A proline sits partway along a helix of bacterial free methionine-R-sulfoxide reductase, offering its nonpolar ring on a surface dotted with glutamates and serines. That helix and the loops on either side are the target site for a 92-residue minibinder.

The target sequence: MAEELHISQTATRAEKYESLIPQIEALTSGEPDLYANLANTAAALRQAFGFFWVGFYLVKGEELVLGPFQGPIACTRIRRGKGVCGASWERRESILVPDVDQFPGHIACSSASRSEVVVPGFKGDEVALVLDVDSDQLNDFSDTDQHYLEQLMRVVEKWF

The starting binder: QNELLFSSAQRMEIYAALLRVIDEMDALDREYLPLITDEDDRQEVWEKRQEGKSEFLRLFGQSTDAQKVIDFLEKNKEEYEKLLQELAAKNQ

Computed backbone of the complex, before any changes:
């Protein structure tokens, strides 16, 4: 039986997130495998919003390592403090980037990326992963995206 | 294609019910799954849980009646509990 998400195309951005999060919660419930849940979460976000790139990087030692994602081929490893993802890990906070070309130390894993939001997820007191979302449009993310992606990361954190 | 079917308050109510049922079903898994050792029975439990997820997604996307969705969640949890109890007893 195929799983289908139901997202209103006339809904506001906020309403799309509010509708999506319960569906991700339901979809991932009862599945014990971390990678399966991360993969379906990235797919759900891609399906609902059409993000140019959406995926996870997992903390492994001193690096972020590419996890499940949707979109073009990406960097496989990112050092702490490097790029938006590495900065989010090091600062332990979400980072909203209206123009990636203006972010000091930006790592150009895809030349088509123009704006980005990165949200960290925690296991206890430590960052365990980051959610990275890229757009090929300038200024495509706002405080609304950050707010709801942070709420979604509270769901993701339950799998650690 | 899909229009918003529920108000913000209705969505919050549905989500609260969903979270409660998930917690209850996870607790049932912890209690009963160790007692269900037959592989076909374990597959039946898995399939029942997947069917519940699929039906919730369908109702959440198609129903205009928030109480119907909430009632489904409760009924599905009760059916899941009954199945686990029956299979655990069978496997002992």
């Amino acid at each position: 039986m195929a799983e289908e998400l139901h997202i209103s195309q006339t809904a506001t951005r906020a309403e799309k997130y509010e509708s999506l999060i319960p569906q991700i919660e339901a979809l991932t419930s009862g599945e014990p495998d971390l990678y399966a849940n991360l993969a379906n979460t990235a797919a759900a976000l891609r399906q609902a919003f059409g993000f140019f790139w959406v995926g996870f990087y997992l903390v492994k030692g001193e690096e972020l390592v590419l996890g499940p994602f949707q979109g073009p081929i990406a960097c496989t490893r990112i050092r702490r403090g490097k790029g938006v993802c590495g900065a989010s890990w090091e600062r332990r906070e979400s980072i909203l980037v209206p123009d990636v070309d203006q972010f000091p130390g930006h790592i150009a894993c895809s030349s088509a990326s123009r704006s980005e939001v990165v949200v960290p997820g925690f296991k206890g007191d430590e960052v365990a992963l980051v959610l990275d979302v890229d757009s090929d449009q300038l200024n495509d993310f706002s405080d609304t995206d950050q707010h709801y992606l942070e709420q979604l990361m509270r769901v993701v954190e339950k799998w650690f | 294609q899909n229009e918003l079917l529920f108000s913000s308050a209705q969505r919050m109510e549905i989500y609260a019910a969903l979270l409660r049922v998930i917690d209850e079903m996870d607790a049932l898994d912890r209690e009963y799954l160790p007692l269900i050792t037959d592989e076909d029975d374990r597959q039946e439990v898995w399939e029942k849980r997947q069917e519940g997820k699929s039906e919730f997604l369908r109702l959440f996307g198609q129903s205009t009646d928030a109480q119907k969705v909430i009632d489904f969640l409760e009924k599905n949890k009760e059916e899941y509990e009954k199945l686990l109890q029956e299979l655990a007893a069978k496997n002992q």

At the outset, the binder's first two helices lie against the target around that proline, Pro22, while its N-terminal loop runs alongside the target's Ser8. The structures here are all modeled, so read every effect on binding as a prediction rather than a measurement. Each variant makes replacements in the binder and is compared with the parent sequence, meaning the best design so far.

## Arg49 to Asp

With Arg49 to Asp, in the binder's second helix, predicted binding weakens. The long arginine rests against Gly30 in a target loop, whereas the short aspartate only grazes neighboring Ser29. A hydrogen bond from binder Ser54 to target Glu3 also disappears. Lost reach may be the problem, and a negative charge may be unwelcome near the target's Glu31. Arg49 stays.

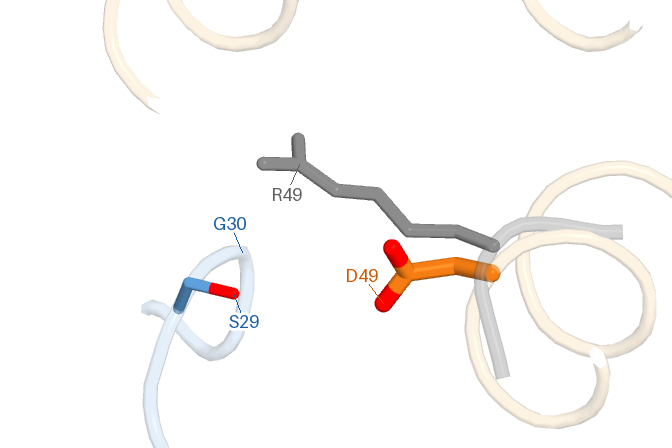
Arg49 to Asp, with the old side chain in gray, the new one in orange, and target residues Ser29 and Gly30 in blue. Throughout, dashed lines are the polar contacts of just the one model drawn; the description keeps to bonds found in a majority of the models.

## Asn2 to Asp and Arg49 to Gln

Together, Asn2 to Asp and Arg49 to Gln are expected to leave the binder holding the target less tightly. In the N-terminal loop, aspartate keeps the backbone hydrogen bond to target Ser8 and leans on Gln9, but gives up asparagine's hydrogen bond to His6. Gln49 loses target Gly30 and finds no lasting partner. Either loss could matter, and neither replacement is kept.

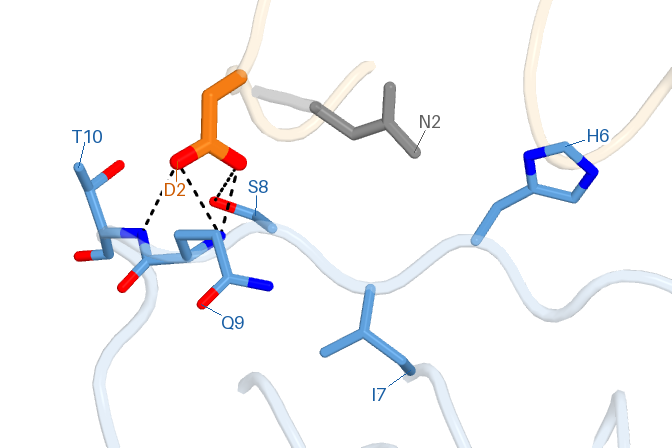
Asn2 to Asp beside the target stretch from His6 to Thr10.

## Arg49 to Trp and Lys75 to Glu

Against the parent sequence, Arg49 to Trp with Lys75 to Glu is predicted to make a better binder. Where arginine meets only target Gly30, tryptophan covers Ser29 as well and hydrogen bonds with that serine, including its backbone. A broad ring carrying an NH donor plausibly suits a loop whose small residues leave the main chain accessible.

Position 75, in the third helix, has no stable contact with the target before or after. That makes tryptophan the likelier cause, although it is not tested alone. Both replacements enter the parent sequence.

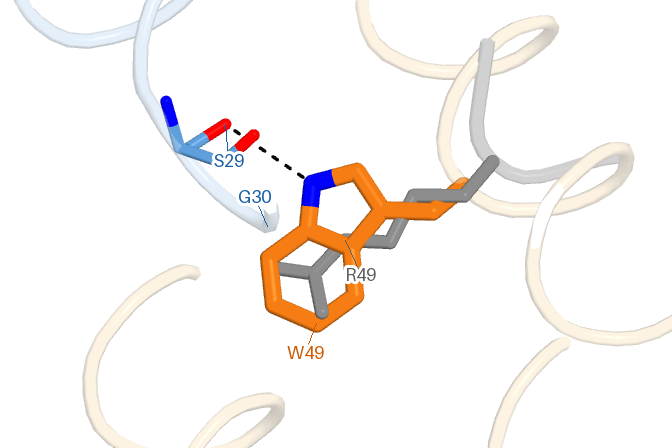
Arg49 to Trp next to target Ser29 and Gly30.

## Lys53 to Arg

Introducing Lys53 to Arg lowers computed binding to the target. From the second helix, lysine lies against target Ala26 and Leu27 and hydrogen bonds to the backbone of Leu27 and Ser29. Arginine keeps most of this but loses the Ser29 bond. It gains a salt bridge to target Glu3, and binder Trp46 settles against target Gly30, yet these apparently do not compensate. Lysine's compact tip may fit better among the carbonyls where the target helix ends, and it is retained.

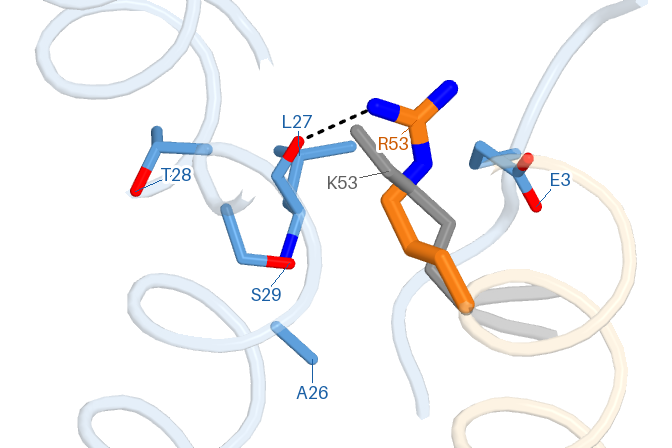
Lys53 to Arg with target Glu3 and the stretch from Ala26 to Ser29.

## Tyr15 to Asn

In the models, the Tyr15 to Asn variant seems to bind less strongly than the parent sequence. This first-helix tyrosine spreads across target Ile21, Pro22 and Glu25, and hydrogen bonds to the glutamate. Asparagine reaches only Pro22, and binder Leu18 also loses touch with Glu25. A small polar side chain appears unable to stand in for the ring and its hydroxyl, so tyrosine stays.

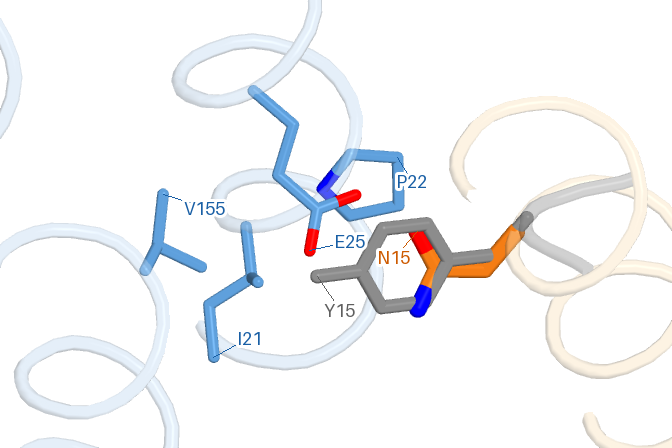
Tyr15 to Asn facing target Ile21, Pro22, Glu25 and Val155.

## Phe60 to Tyr

With Phe60 to Tyr, predicted binding improves. The second-helix phenylalanine sits against target Ser19, Pro22 and Gln23. Tyrosine keeps the packing against Gln23 and trades the rest for a hydrogen bond to the backbone of Ser19. The added hydroxyl probably anchors the ring at a fairly polar part of the target helix. Tyr60 is carried forward.

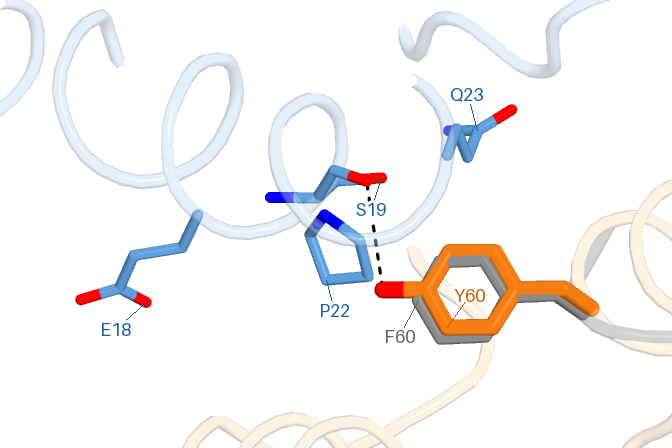
Phe60 to Tyr alongside target Glu18, Ser19, Pro22 and Gln23.

## Lys53 to Arg and Lys82 to Glu

Pairing Lys53 to Arg with Lys82 to Glu is expected to leave the binder gripping the target far less tightly. This time arginine preserves the hydrogen bonds to the backbone of target Leu27 and Ser29, while position 82, in the third helix, stays off the interface. Elsewhere, binder Trp46 loses target Glu31, binder Leu57 gains a backbone hydrogen bond to target His6, and binder Tyr60 nestles against target Ser19. These shifts do not explain so large a drop. The pair is discarded.

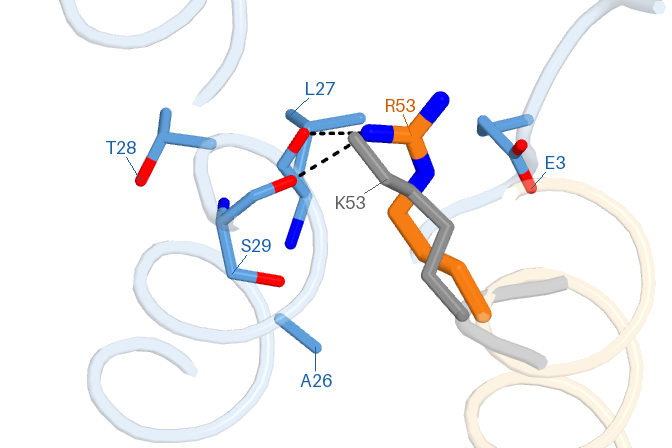
Lys53 to Arg near target Glu3, Ala26, Leu27 and Ser29.

## Lys82 to Glu

Against the parent sequence, Lys82 to Glu alone is predicted to leave binding essentially unchanged. Neither side chain engages the target, though the backbone hydrogen bond between binder Leu57 and target His6 appears again. This points to Arg53 as the main liability in the previous pair, without ruling out an effect of the combination. The parent sequence keeps Lys82.

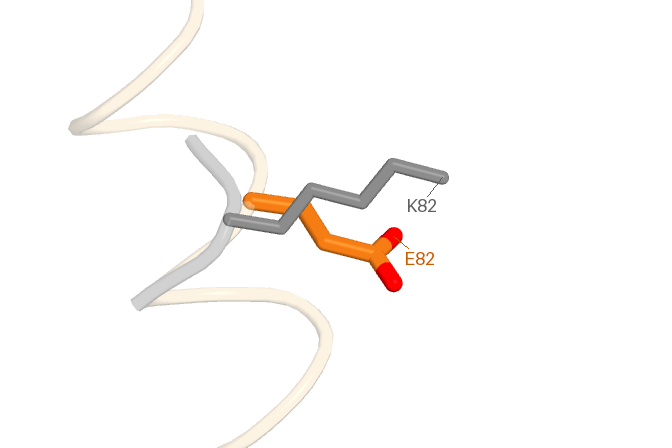
Lys82 to Glu, with no target residue close enough to be drawn.

## Tyr15 to Val and Tyr60 to Leu

Introducing Tyr15 to Val and Tyr60 to Leu sharply lowers predicted binding. In the parent sequence, Tyr15 hydrogen bonds to target Glu25 and Tyr60 to the backbone of target Ser19, with both rings resting on the target helix. The variant cannot be placed reliably on the target, so its contacts are unknown. Valine and leucine are hydrophobic but shorter and without hydroxyls, which suggests that greasiness alone is not enough for this pair of positions. The blame cannot be divided, and both tyrosines stay.

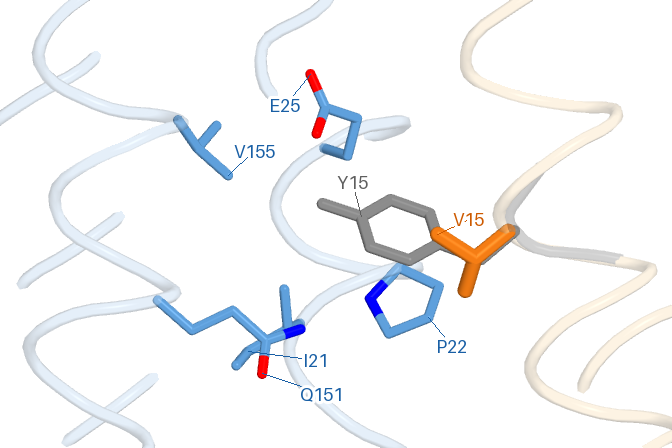
Tyr15 to Val, with the variant laid onto the earlier design's pose, near target Ile21, Pro22, Glu25, Gln151 and Val155.

## Gln10 to Glu

The Gln10 to Glu variant seems, by prediction, to bind about as strongly as the parent sequence. Although position 10 belongs to the first helix, neither glutamine nor glutamate makes a persistent contact with the target. The new charge presumably has little to act on, and the replacement is not adopted.

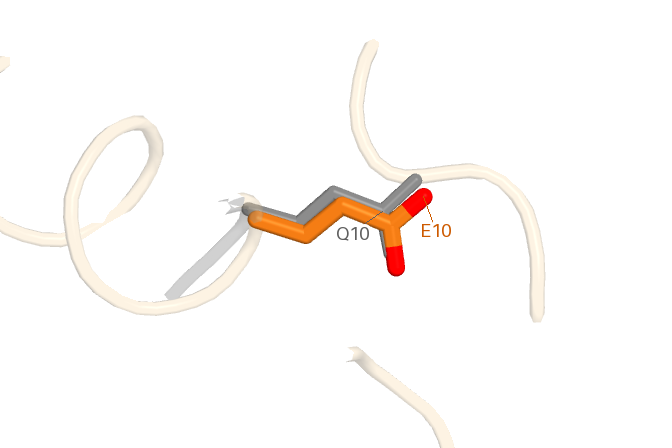
Gln10 to Glu, with no target residue near enough to show.

## Met12 to Glu

With Met12 to Glu, computed binding improves. The contacts offer no explanation, since neither residue at this first-helix position holds on to the target. Glutamate might suit a solvent-facing spot better or help steady the helix, but that is conjecture. Glu12 joins the parent sequence.

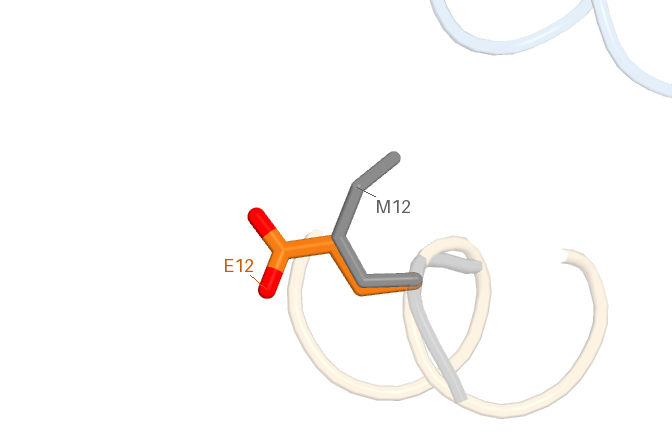
Met12 to Glu, with no target residue within drawing range.

## Trp46 to Arg

Trp46 to Arg is expected to leave the binder attached about as tightly as before. This second-helix tryptophan only brushes the target loop at Gly30, Glu31 and Pro32. Arginine makes no lasting contact, even with that glutamate nearby. The position looks peripheral, and the parent sequence keeps Trp46.

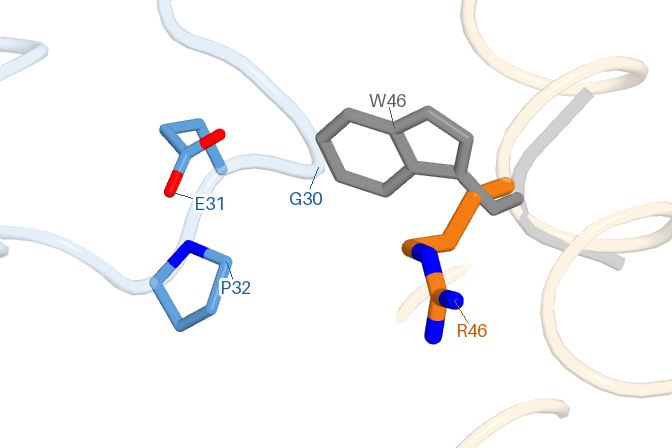
Trp46 to Arg by target Gly30, Glu31 and Pro32.

## Arg11 to Lys and Tyr60 to Glu

Against the parent sequence, Arg11 to Lys with Tyr60 to Glu is predicted to make a much poorer binder. Arg11, in the first helix, lies along target Glu18 and Ser19 and forms a salt bridge with the glutamate. Tyr60 meets target Ser19 and Gln23. No trustworthy bound arrangement emerges for the variant.

Lysine keeps the charge but lacks arginine's flat, branched tip, while glutamate removes a ring and brings negative charge toward an already acidic surface. Either could contribute, and neither is kept.

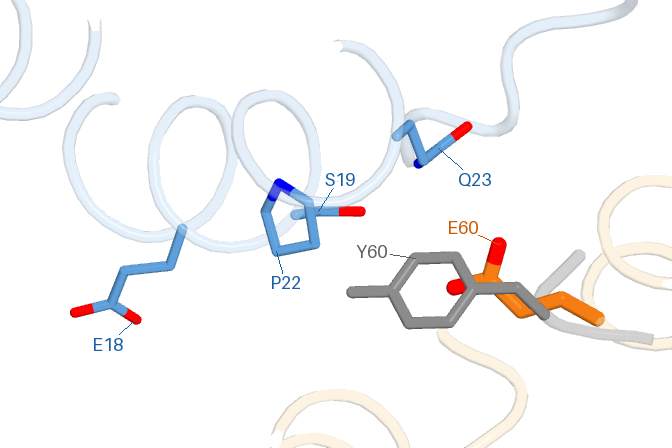
Tyr60 to Glu opposite target Glu18, Ser19, Pro22 and Gln23.

## Ile22 to Gln

Introducing Ile22 to Gln lowers modeled binding to the target. From the first helix, isoleucine presses against target Glu25 and Ser29. Glutamine stays on Ser29 and adds a hydrogen bond there, but lets go of Glu25, while binder Lys53 picks up contact with target Glu3. A polar group must shed water to enter an interface, so the new bond may not repay the lost nonpolar packing. Ile22 stays.

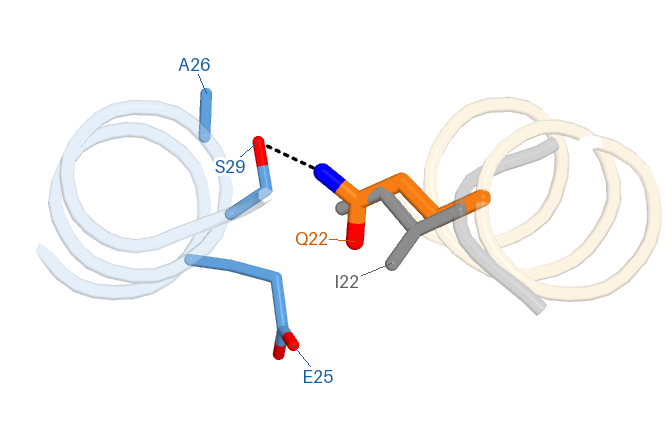
Ile22 to Gln beside target Glu25, Ala26 and Ser29.

## Phe56 to Ile

In the models, the Phe56 to Ile variant appears to bind far less strongly than the parent sequence. Phenylalanine extends from the second helix to cover target Ala26. Isoleucine scarcely reaches it, and binder Leu57 comes into contact with the alanine instead. Because alanine is so small, the binder probably has to supply the bulk that fills this part of the interface. The ring may also brace the binder's own helices. Phe56 is retained.

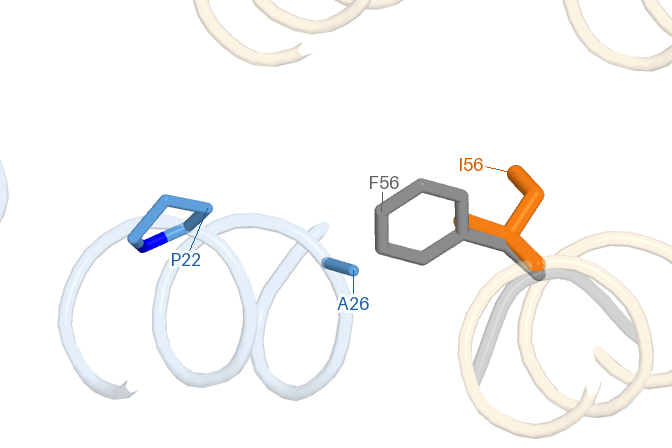
Phe56 to Ile with target Pro22 and Ala26.

## Leu19 to Ile

With Leu19 to Ile, predicted binding holds steady. The first-helix leucine rests on target Glu25, which its isomer only skims. Loosening this contact seems to cost little, perhaps because binder Tyr15, Leu18 and Ile22 also surround that glutamate. With no clear gain, Leu19 stays.

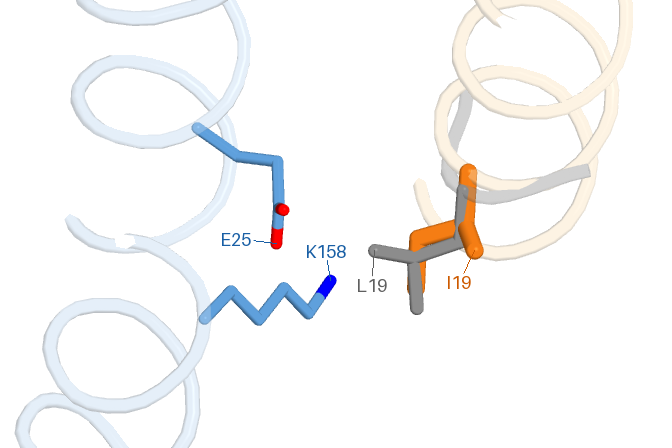
Leu19 to Ile near target Glu25 and Lys158.

## Trp49 to Tyr and Leu57 to Lys

Combining Trp49 to Tyr with Leu57 to Lys is expected to leave the binder holding on much less tightly. In the parent sequence, Trp49 covers target Ser29 and Gly30 and hydrogen bonds to the serine, while Leu57, further along the second helix, sits against target Glu3 and Gln23. The variant's placement is too uncertain for contacts to be read. Tyrosine may fit the loop poorly, or lysine may disrupt packing despite the nearby glutamate, but the effects cannot be separated. Both replacements are dropped.

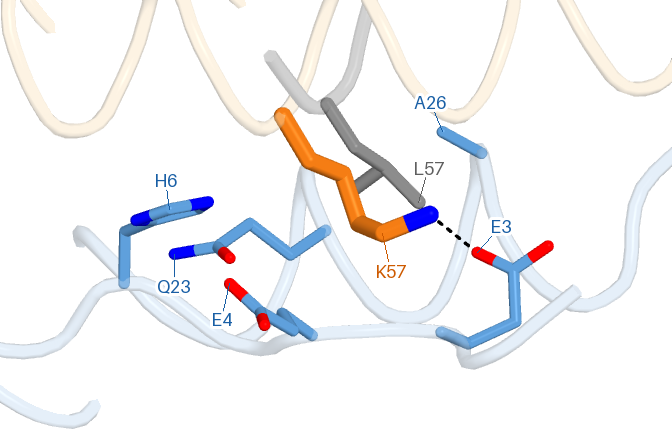
Leu57 to Lys among target Glu3, Glu4, His6, Gln23 and Ala26.

## Glu3 to Lys

Against the parent sequence, Glu3 to Lys in the binder's N-terminal loop is predicted to leave binding much the same. Both side chains make only glancing contact with target Ser8 and Thr10. Those residues are uncharged, which may be why reversing the charge matters so little. The replacement is not carried forward.

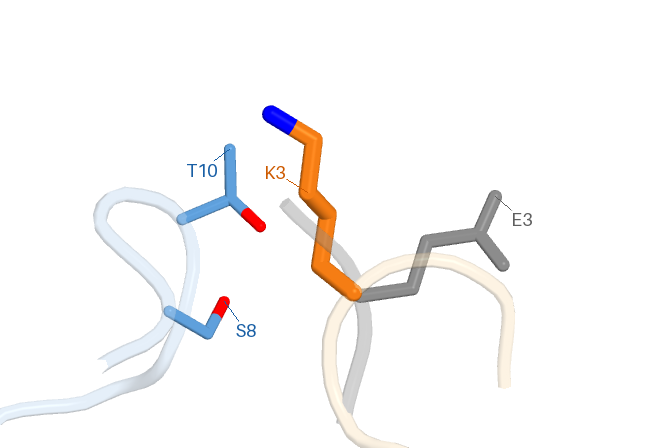
Binder Glu3 to Lys next to target Ser8 and Thr10.

## What this target wants from a binder

The best design overall is the Met12 to Glu variant, which also carries Arg49 to Trp, Phe60 to Tyr and Lys75 to Glu. It is predicted to be a far better binder than the starting design, and its interface is modeled with confidence.

Its sequence: QNELLFSSAQREEIYAALLRVIDEMDALDREYLPLITDEDDRQEVWEKWQEGKSEFLRLYGQSTDAQKVIDFLEENKEEYEKLLQELAAKNQ

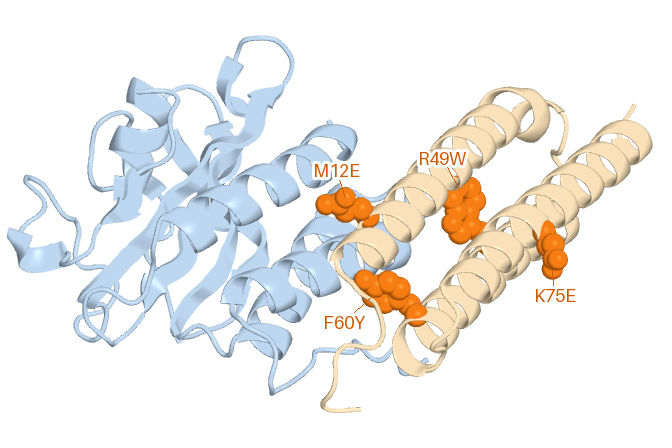
The whole final complex, with the target in pale blue, the binder in pale orange and the side chains that differ from the start as orange spheres.

The predictions favor large rings along the target helix and the loop that follows it. On the binder, that means tyrosine at 15 to cover target Pro22 and bond to Glu25, phenylalanine at 56 to reach target Ala26, and tyrosine at 60 to bond to the backbone of target Ser19. Tryptophan at 49 probably serves the target's Ser29 and Gly30 in a similar way, though it arrives together with another replacement.

Around those rings, the models prefer a nonpolar isoleucine at binder position 22 and a lysine at 53 for the backbone at the end of the target helix. The binder's Asn2, Arg11 and Leu57 are sensible to keep, with the caveat that each is changed only as part of a pair. Its Leu4 and Leu18 also sit in the interface but are untested. Binder positions 3, 10, 19, 46 and 82 tolerate the single replacements tried, and glutamate is favored at 12 for reasons the contacts do not reveal.

The predictions argue against shrinking the central aromatic residues, putting aspartate at 49, or treating arginine as interchangeable with lysine at 53. They also discourage giving up an existing fit just to add a salt bridge or hydrogen bond: here, the added hydrogen bonds that accompany better predicted binding come from rings that also lie against the target.